Target, the Ecp2 effector protein domain-containing protein from Xylariales: MQPTTLFFAAFTALVAGTTNAAAIQQPRDGARIAQFRVWSASGCSELNQGYFKVEESDVGACNNLTAYVPSPGAKSAMLEQLNYPAAEGCSLDIFTDETCSDGRRALSSLRACEDAPVEEGGDSWGSWQVLCNKPGDV
Starting binder, a 69-residue minibinder and the first template: VLKEIDIAETVYRIEAFERDIVPDVIEHRGRRFRVKAALRLDEPGRPILRFLVRDEATGEHYRLIVRAQ

A model of the two together, with the target as the first chain:
Amino acid sequence: MQPTTLFFAAFTALVAGTTNAAAIQQPRDGARIAQFRVWSASGCSELNQGYFKVEESDVGACNNLTAYVPSPGAKSAMLEQLNYPAAEGCSLDIFTDETCSDGRRALSSLRACEDAPVEEGGDSWGSWQVLCNKPGDV
Amino acid sequence: VLKEIDIAETVYRIEAFERDIVPDVIEHRGRRFRVKAALRLDEPGRPILRFLVRDEATGEHYRLIVRAQ
């Protein structure tokens, strides 16, 4: 059981069985996990630009914000909804770059405003990502 | 490349948008569109909502343009 290819590790974790076809096909979009909103001004009040719905089909992917939020961009963000049980074991993060690499901030508290850092030259939230683990671990 | 569909016959209330009462699915001319995001685009004299959606039948992504008041 020593795969030489690490990028298949997620697949091979399920392959040991006799029929490893996914007996359960996930719905195309999956359940709704969360919803968050963005504003083009600090403080989660002025210039409401809209919201994004987070779904199970989004898990693991980096999602661009800059492509969808017009100038001057997303200056503040707020988690508005968490939907259980789908949200169990999930964390939603926002980032100042477009590739989920820099300026990570968790959206973990309902209705807590998260302003983009202005002191570091980062002007707006640029991407988001949801990652999920099995509930009950820790 | 996102195609746009103008559903001008539908007007959304801006208060619903701001209260986070949001449709999960928009139906238009027999097609069901699962909502992924709703974004405001201000134009002179009238706000417009842009819904980012996925056609449930084909999996294609679109922008639905809807007037708000």

The structures and binding effects described here are all computed estimates, and only experiments could confirm them.

## Variant 1: positions 20, 35 and 40

Computed aspartate 20 to serine, valine 35 to threonine and arginine 40 to valine vs. the template; outcome negative for binding. In the template, the binder's Asp20 sits in a loop near the target's Glu80, a like charge. Ser20 avoids that clash and hydrogen-bonds to the target's Arg37. On the binder's third strand, Val35 packs on the target's Lys53, a contact Thr35 gives up, while residue 40 keeps its backbone pairing with Gln49. Elsewhere, the binder's Asp24 and Arg34 each lose a hydrogen bond to the target. Those losses may outweigh the gain at Ser20, but the three mutations are not separated. The template stays as it was.

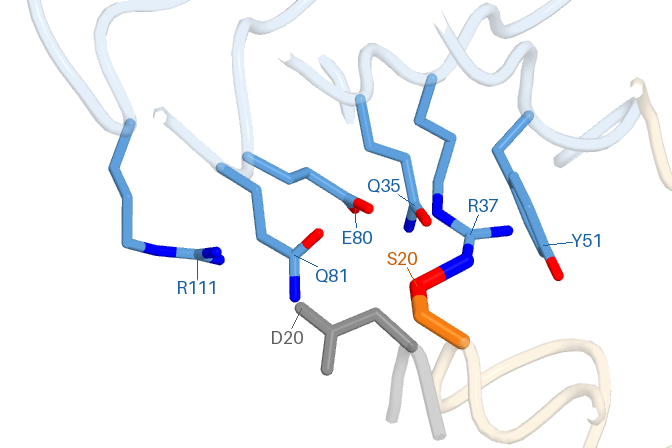
Aspartate 20 to serine, with the old side chain in gray, the new one in orange and target residues including Arg37, Tyr51 and Glu80 in blue. Here and below, any dashes link polar atoms that lie close in one sampled model; the text counts only contacts that most of the models share.

## Variant 2: position 37

Let's talk about alanine 37 to isoleucine. It is predicted to help binding to the target. Residue 37 lies mid-strand on the binder, where Ala37 packs on the target's Phe52. Ile37 keeps that contact and also reaches Tyr68. A larger hydrophobic side chain probably suits this aromatic pair because it covers more of it. Nearby, the binder's Lys36 gains a hydrogen bond to the backbone of the target's Lys53, though Val35 and Leu39 each lose a packing contact. This variant becomes the new template.

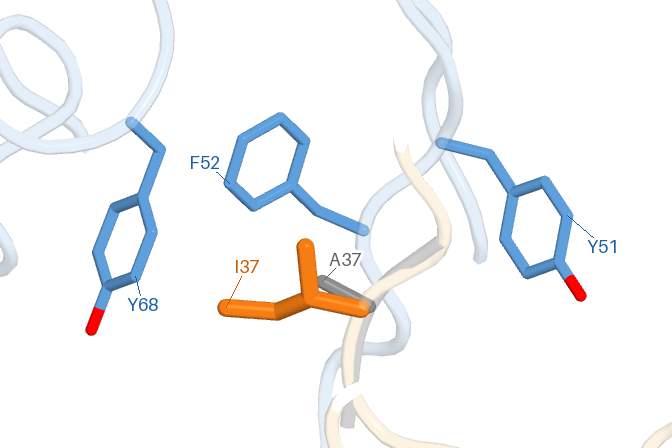
Alanine 37 to isoleucine, shown with the target's Tyr51, Phe52 and Tyr68.

## Variant 3: positions 23, 35 and 40

The variant with proline 23 to asparagine, valine 35 to glutamate and arginine 40 to glutamate should bind the target far less tightly than the template. Before the change, the binder's Pro23 only grazes the target's Tyr51 and Lys53, Val35 packs on Tyr51 and makes a backbone hydrogen bond to Arg32, and Arg40 pairs through its backbone with Gln49. Afterward, the model cannot settle on a reliable placement for the binder, so no new contacts can be read. One plausible factor is the charged Glu35 replacing a hydrophobic side chain beside Tyr51, but the combination hides each mutation's share. The template is unchanged.

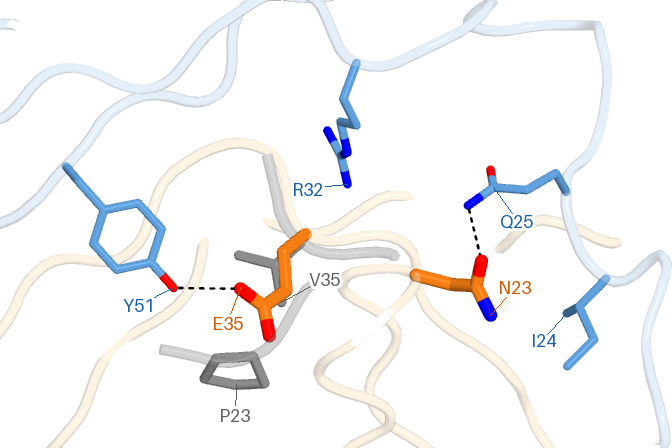
Valine 35 to glutamate and proline 23 to asparagine, shown with the target's Ile24, Gln25, Arg32 and Tyr51.

## Variant 4: position 29

Arginine 29 to glutamate is expected to leave binding about as it is. This reverses a charge in a binder loop, which could matter a great deal beside a charged partner. Here, however, neither Arg29 nor Glu29 holds any lasting contact with the target. The likely reason for the small effect is simply that the side chain has no partner to gain or lose. The template carries on with Arg29.

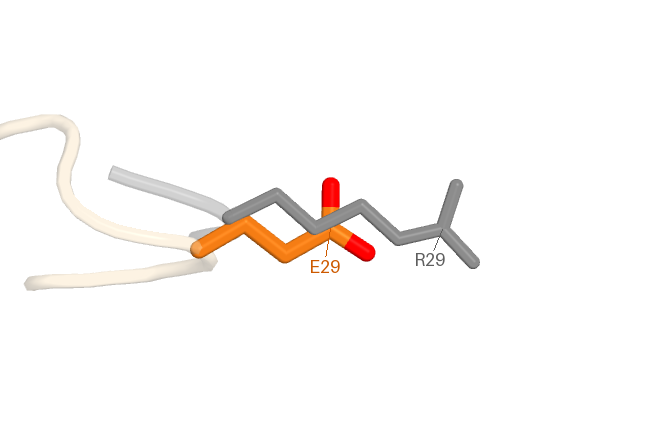
Arginine 29 to glutamate, with no target residue close enough to be drawn.

## Variant 5: positions 16, 39 and 56

For the variant with alanine 16 to aspartate, leucine 39 to asparagine and glutamate 56 to leucine, the modelled interface with the target binds about as well as before. On the binder's third strand, Leu39 packs on the target's Tyr68. Asn39 instead hydrogen-bonds to the backbones of Gln49 and Tyr68 and packs on Pro70. In a loop, Glu56 has a backbone hydrogen bond to the target's Arg28 that Leu56 lacks, and the binder's Asp24 loses one to Arg32. Residue 16, on the helix, has no steady contact either way. Gains and losses may roughly cancel, though the mutations are not tested apart here. None is carried forward.

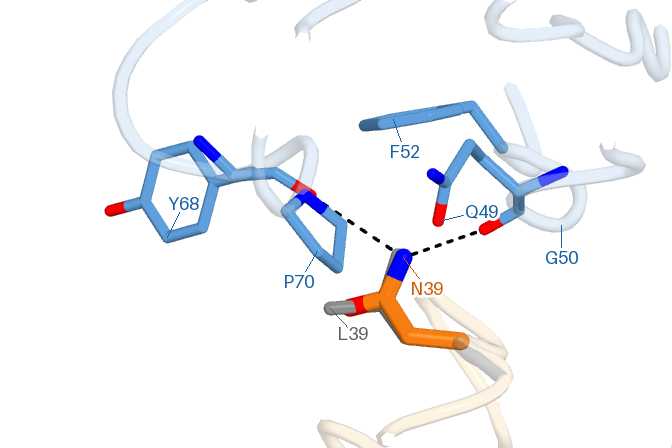
Leucine 39 to asparagine, shown with the target's Gln49, Gly50, Phe52, Tyr68 and Pro70.

## Variant 6: positions 8, 21 and 39

Change: alanine 8 to proline, isoleucine 21 to glutamate and leucine 39 to asparagine. Predicted effect on the binder's hold on the target: tighter. Residues 8 and 21 are in binder loops and have no steady target contact before or after. Asn39 again trades Leu39's packing on the target's Tyr68 for hydrogen bonds to the backbones of Gln49 and Tyr68. A polar side chain plausibly suits those exposed backbone groups, but its share of the gain is not isolated. The binder's Phe17 and Val22 also gain backbone hydrogen bonds to Tyr51 and Lys53, while Phe17 loses one to Arg37 and Arg40 loses its pairing with Gln49. All three mutations enter the new template.

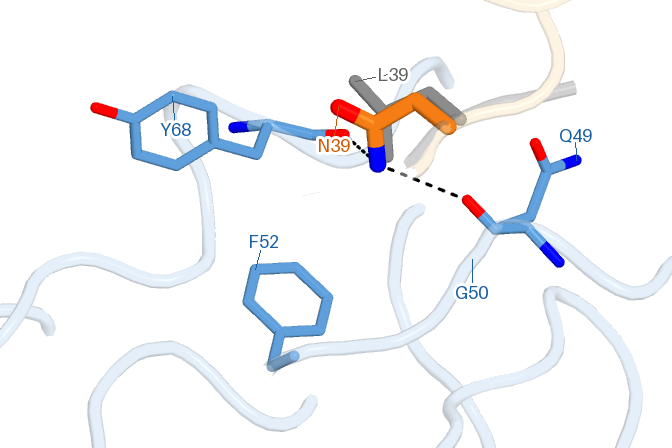
Leucine 39 to asparagine, shown with the target's Gln49, Gly50, Phe52 and Tyr68.

## Variant 7: position 34

Computed arginine 34 to alanine vs. the template; outcome negative for binding. At the start of the binder's third strand, Arg34 forms a salt bridge with the target's Glu55 and hydrogen-bonds to the backbone of Gly30. It does so despite sitting close to Arg32, a like charge. Ala34 keeps only a slight touch on Arg32. The lost salt bridge is the likeliest cause, since alanine has no charge to offer Glu55. Backbone hydrogen bonds from the binder's Phe17 and Val22 disappear as well. Arg34 stays in the template.

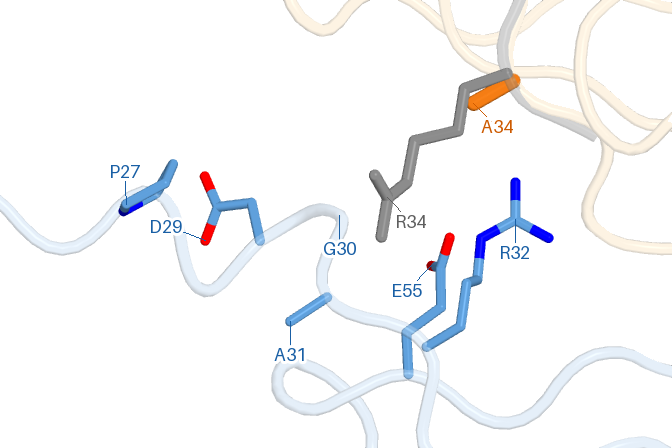
Arginine 34 to alanine, shown with the target's Pro27, Asp29, Gly30, Ala31, Arg32 and Glu55.

## Variant 8: position 20

Let's talk about aspartate 20 to tyrosine. It is predicted to hurt binding to the target. In the current template, the binder's Asp20 packs on the target's Arg37 and Tyr51, makes a backbone hydrogen bond to Tyr51 and forms a salt bridge with Arg111, although Glu80 is an unfriendly neighbor. Tyr20 packs on Arg37 and Glu80 but keeps none of those polar links. A bulky, uncharged ring probably cannot replace the acid's attraction to Arg111. The template keeps Asp20.

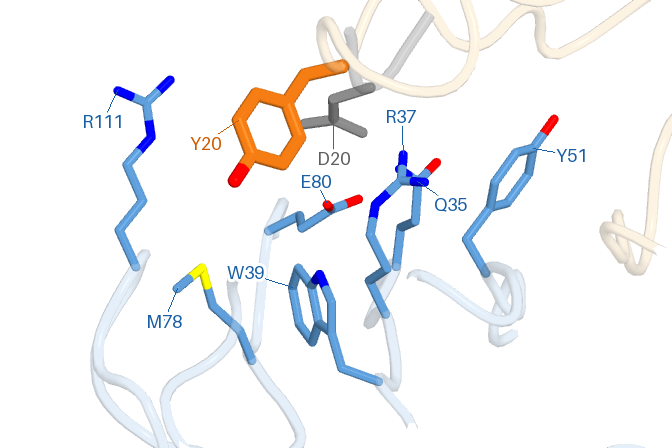
Aspartate 20 to tyrosine, shown with target residues including Arg37, Tyr51, Glu80 and Arg111.

## Variant 9: positions 18, 19 and 24

The variant with glutamate 18 to arginine, arginine 19 to lysine and aspartate 24 to glutamate should bind the target far less tightly than the template. On the binder's helix, Glu18 lightly touches the target's Arg37 and Asn48, and Arg18 loses even that. Residue 19 has no steady contact in either form. In the loop, Glu24 keeps Asp24's salt bridges with Arg32 and Lys53, but not its packing or backbone hydrogen bond to Arg32. A positive charge at 18 may be unwelcome near Arg37, though the large drop cannot be assigned to one mutation. The template does not change.

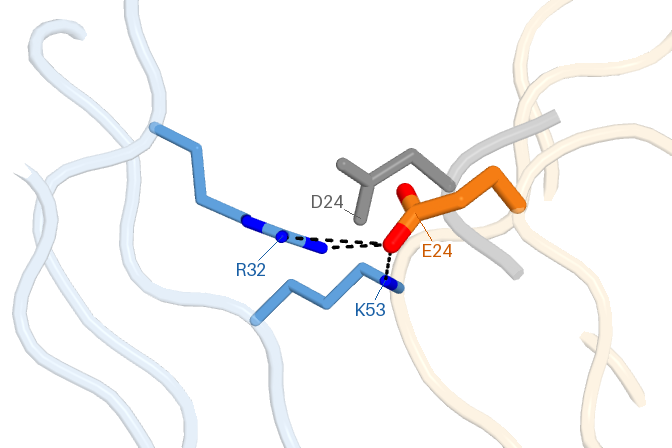
Aspartate 24 to glutamate, shown with the target's Arg32 and Lys53.

## Variant 10: position 54

Arginine 54 to histidine is expected to leave binding about as it is. On the binder's fourth strand, Arg54 forms a salt bridge with the target's Asp29 and packs on Arg28, whose like charge is a drawback. His54 shifts its packing to Asp29 and hydrogen-bonds to it. That replacement contact may be enough to offset the lost salt bridge. Arg54 remains in the template.

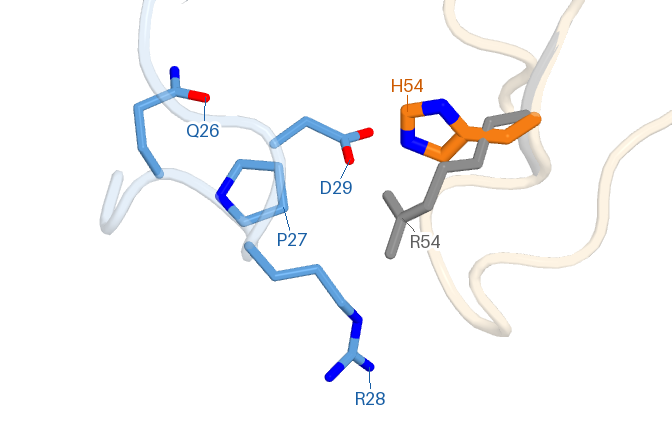
Arginine 54 to histidine, shown with the target's Gln26, Pro27, Arg28 and Asp29.

## Variant 11: positions 40, 52 and 56

For the variant with arginine 40 to glycine, leucine 52 to serine and glutamate 56 to arginine, the modelled interface with the target binds far worse. The direct changes look small: the binder's Arg40 brushes the target's Asn48, Gln49 and Pro70, while Gly40 reaches only Gln49. Both Leu52 and Ser52 lightly touch Tyr68, and residue 56 has no steady contact. Phe17 and Val22 lose their backbone hydrogen bonds to Tyr51 and Lys53. These contacts do not fully explain so large a drop, nor do they show which mutation causes it. The template is retained.

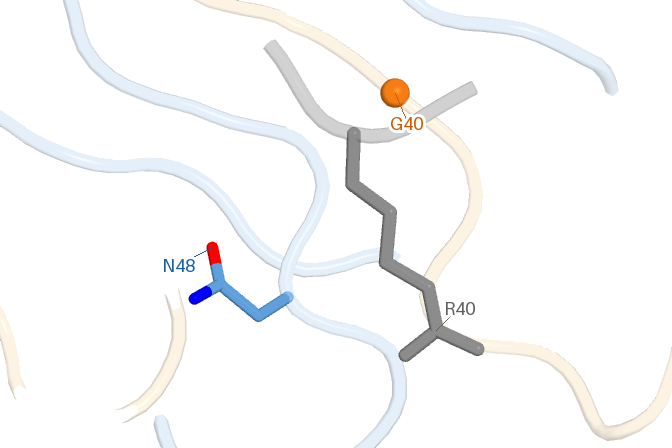
Arginine 40 to glycine, shown with the target's Asn48.

## Variant 12: position 38

Change: alanine 38 to methionine. Predicted effect on the binder's hold on the target: looser. Residue 38 sits mid-strand on the binder, pairing backbone to backbone with the target's Tyr51 and packing on it. Met38 preserves both contacts. However, the binder's Phe17 loses its packing and backbone hydrogen bond with Tyr51, and Asp20 no longer packs there. The longer side chain may crowd these neighbors. Ala38 stays in the template.

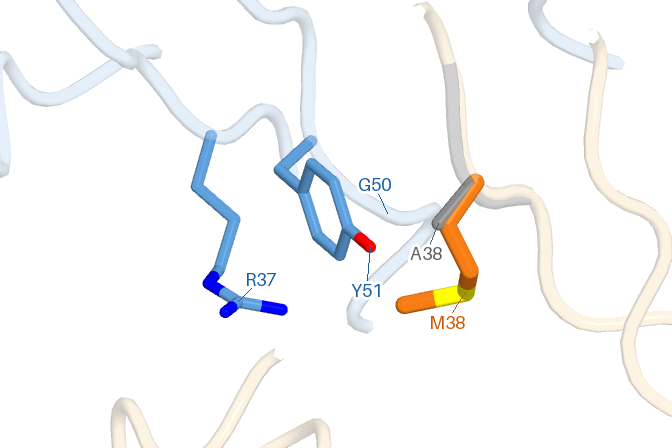
Alanine 38 to methionine, shown with the target's Arg37, Gly50 and Tyr51.

## Variant 13: positions 24, 36 and 54

Computed aspartate 24 to glutamate, lysine 36 to leucine and arginine 54 to lysine vs. the template; outcome strongly negative for binding. The binder's Lys36 forms salt bridges with the target's Glu55 and Asp58, Asp24 does so with Arg32 and Lys53, and Arg54 with Asp29. The new complex has no dependable predicted placement, so its contacts cannot be compared. Leucine certainly lacks the charge to answer Glu55 and Asp58, a likely handicap, but the mutations arrive together and the blame stays shared. The template is untouched.

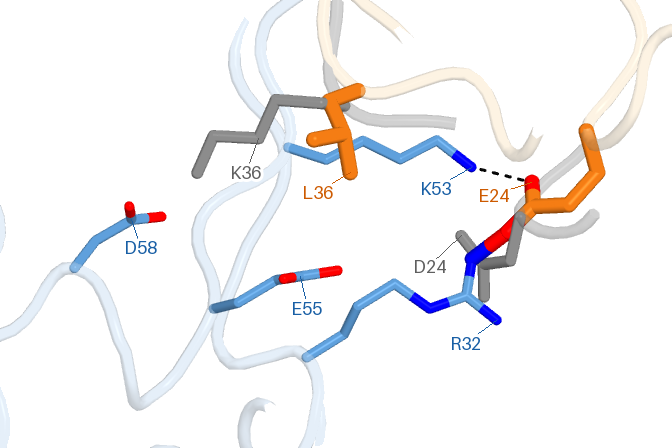
Lysine 36 to leucine and aspartate 24 to glutamate, shown with the target's Arg32, Lys53, Glu55 and Asp58.

## Variant 14: position 24

Let's talk about aspartate 24 to lysine. It is predicted to hurt binding to the target badly. The binder's Asp24 lies between two positive target residues, Arg32 and Lys53, and forms salt bridges with both. Lys24 has no steady target contact. Like charges repel, so the reversal probably turns an attraction into a penalty. The binder's Phe17 also loses its backbone hydrogen bond to Tyr51. Asp24 remains in the template.

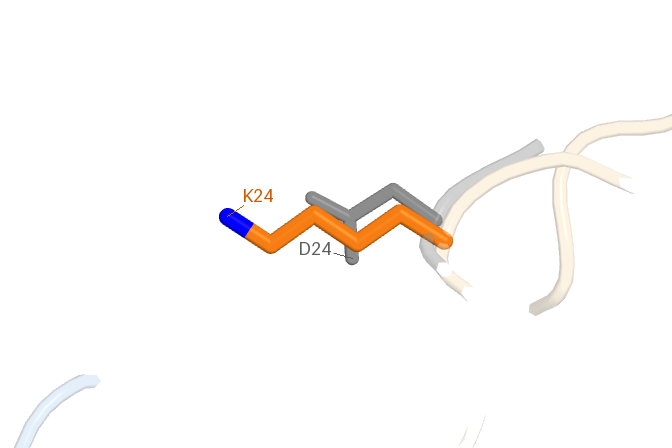
Aspartate 24 to lysine, with the old binder laid onto the new pose and no target residue close enough to be drawn.

## Variant 15: position 16

The alanine 16 to aspartate variant should bind the target more tightly than the template, according to the prediction. This mutation appeared earlier alongside two others, in a variant that came out about level; here it stands alone. Residue 16 is on the binder's helix, and neither Ala16 nor Asp16 has a steady target contact. The contacts therefore do not explain the gain. Asp16 joins the new template.

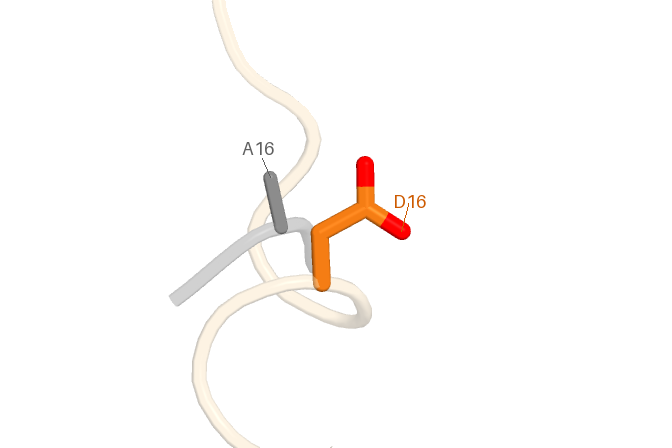
Alanine 16 to aspartate, with no target residue close enough to be drawn.

## Variant 16: position 18

Glutamate 18 to leucine is expected to weaken binding severely. The binder's Glu18 makes only light contact with the target's Arg37 and Asn48, whereas Leu18 packs on Asn48. More packing does not help here, perhaps because leucine gives up a negative charge near Arg37 to press against a polar residue. The binder's Phe17 also loses its packing on Asn48 and its backbone hydrogen bond to Tyr51, gaining one to Arg37 instead. The template keeps Glu18.

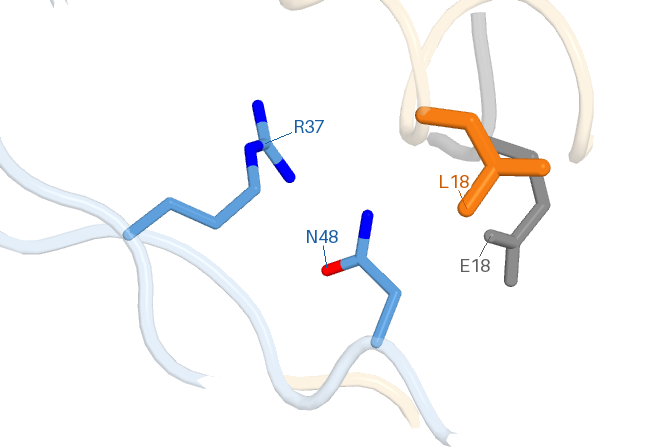
Glutamate 18 to leucine, shown with the target's Arg37 and Asn48.

## Variant 17: position 61

For the histidine 61 to threonine variant, the interface with the target is predicted to bind about as well as before. Residue 61 lies on the binder's fifth strand, and neither side chain has a steady target contact. With no partner at stake, a small effect is unsurprising. His61 stays.

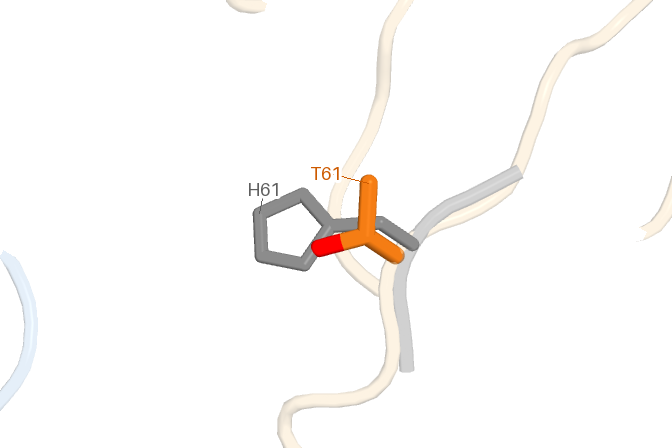
Histidine 61 to threonine, with no target residue close enough to be drawn.

## The final design

The best design is the template carrying Pro8, Asp16, Glu21, Ile37 and Asn39, predicted to bind far better than the starting binder.

Final binder: VLKEIDIPETVYRIEDFERDEVPDVIEHRGRRFRVKIANRLDEPGRPILRFLVRDEATGEHYRLIVRAQ

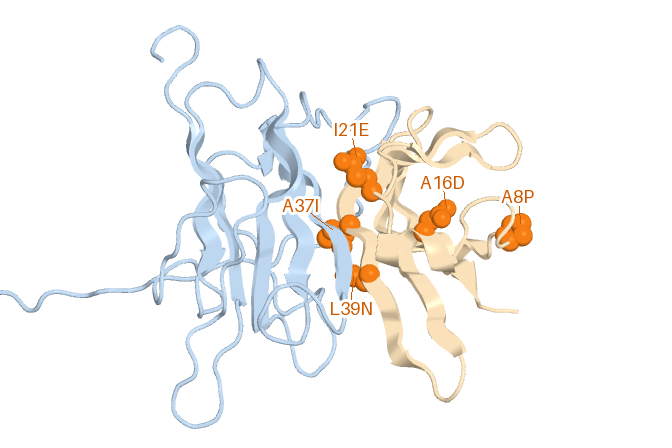
The whole final complex, with the target in pale blue, the binder in pale orange and the side chains that differ from the start as orange spheres.

## What this target wants from a binder

The predictions favor a binder strand, residues 34 to 40, laid along the target's strand around Gln49 to Lys53, with side chains matched to their neighbors. Position 37 favors a bulky hydrophobic residue against Phe52 and Tyr68. Position 38 favors a small one beside Tyr51. Asparagine at 39 looks suitable for the backbones of Gln49 and Tyr68, although it was only tested in company.

Charge matters just as much. Position 24 calls for a negative side chain facing Arg32 and Lys53; aspartate is the safe choice, since glutamate was never tried alone. Position 34 favors arginine opposite Glu55. Lysine at 36 fits Glu55 and Asp58, though its replacement was tested only in a group. Position 54 tolerates arginine or histidine near Asp29. Aspartate at 20 and glutamate at 18 are best kept, even though the latter touches the target only lightly.

The predictions advise against positive charge at 24, greasy bulk at 18 and larger side chains at 38. They also urge caution at 35 and 40, where every replacement came in a losing group and no single culprit can be named. Finally, the gain from aspartate at 16 is a reminder that contacts alone do not account for every predicted improvement.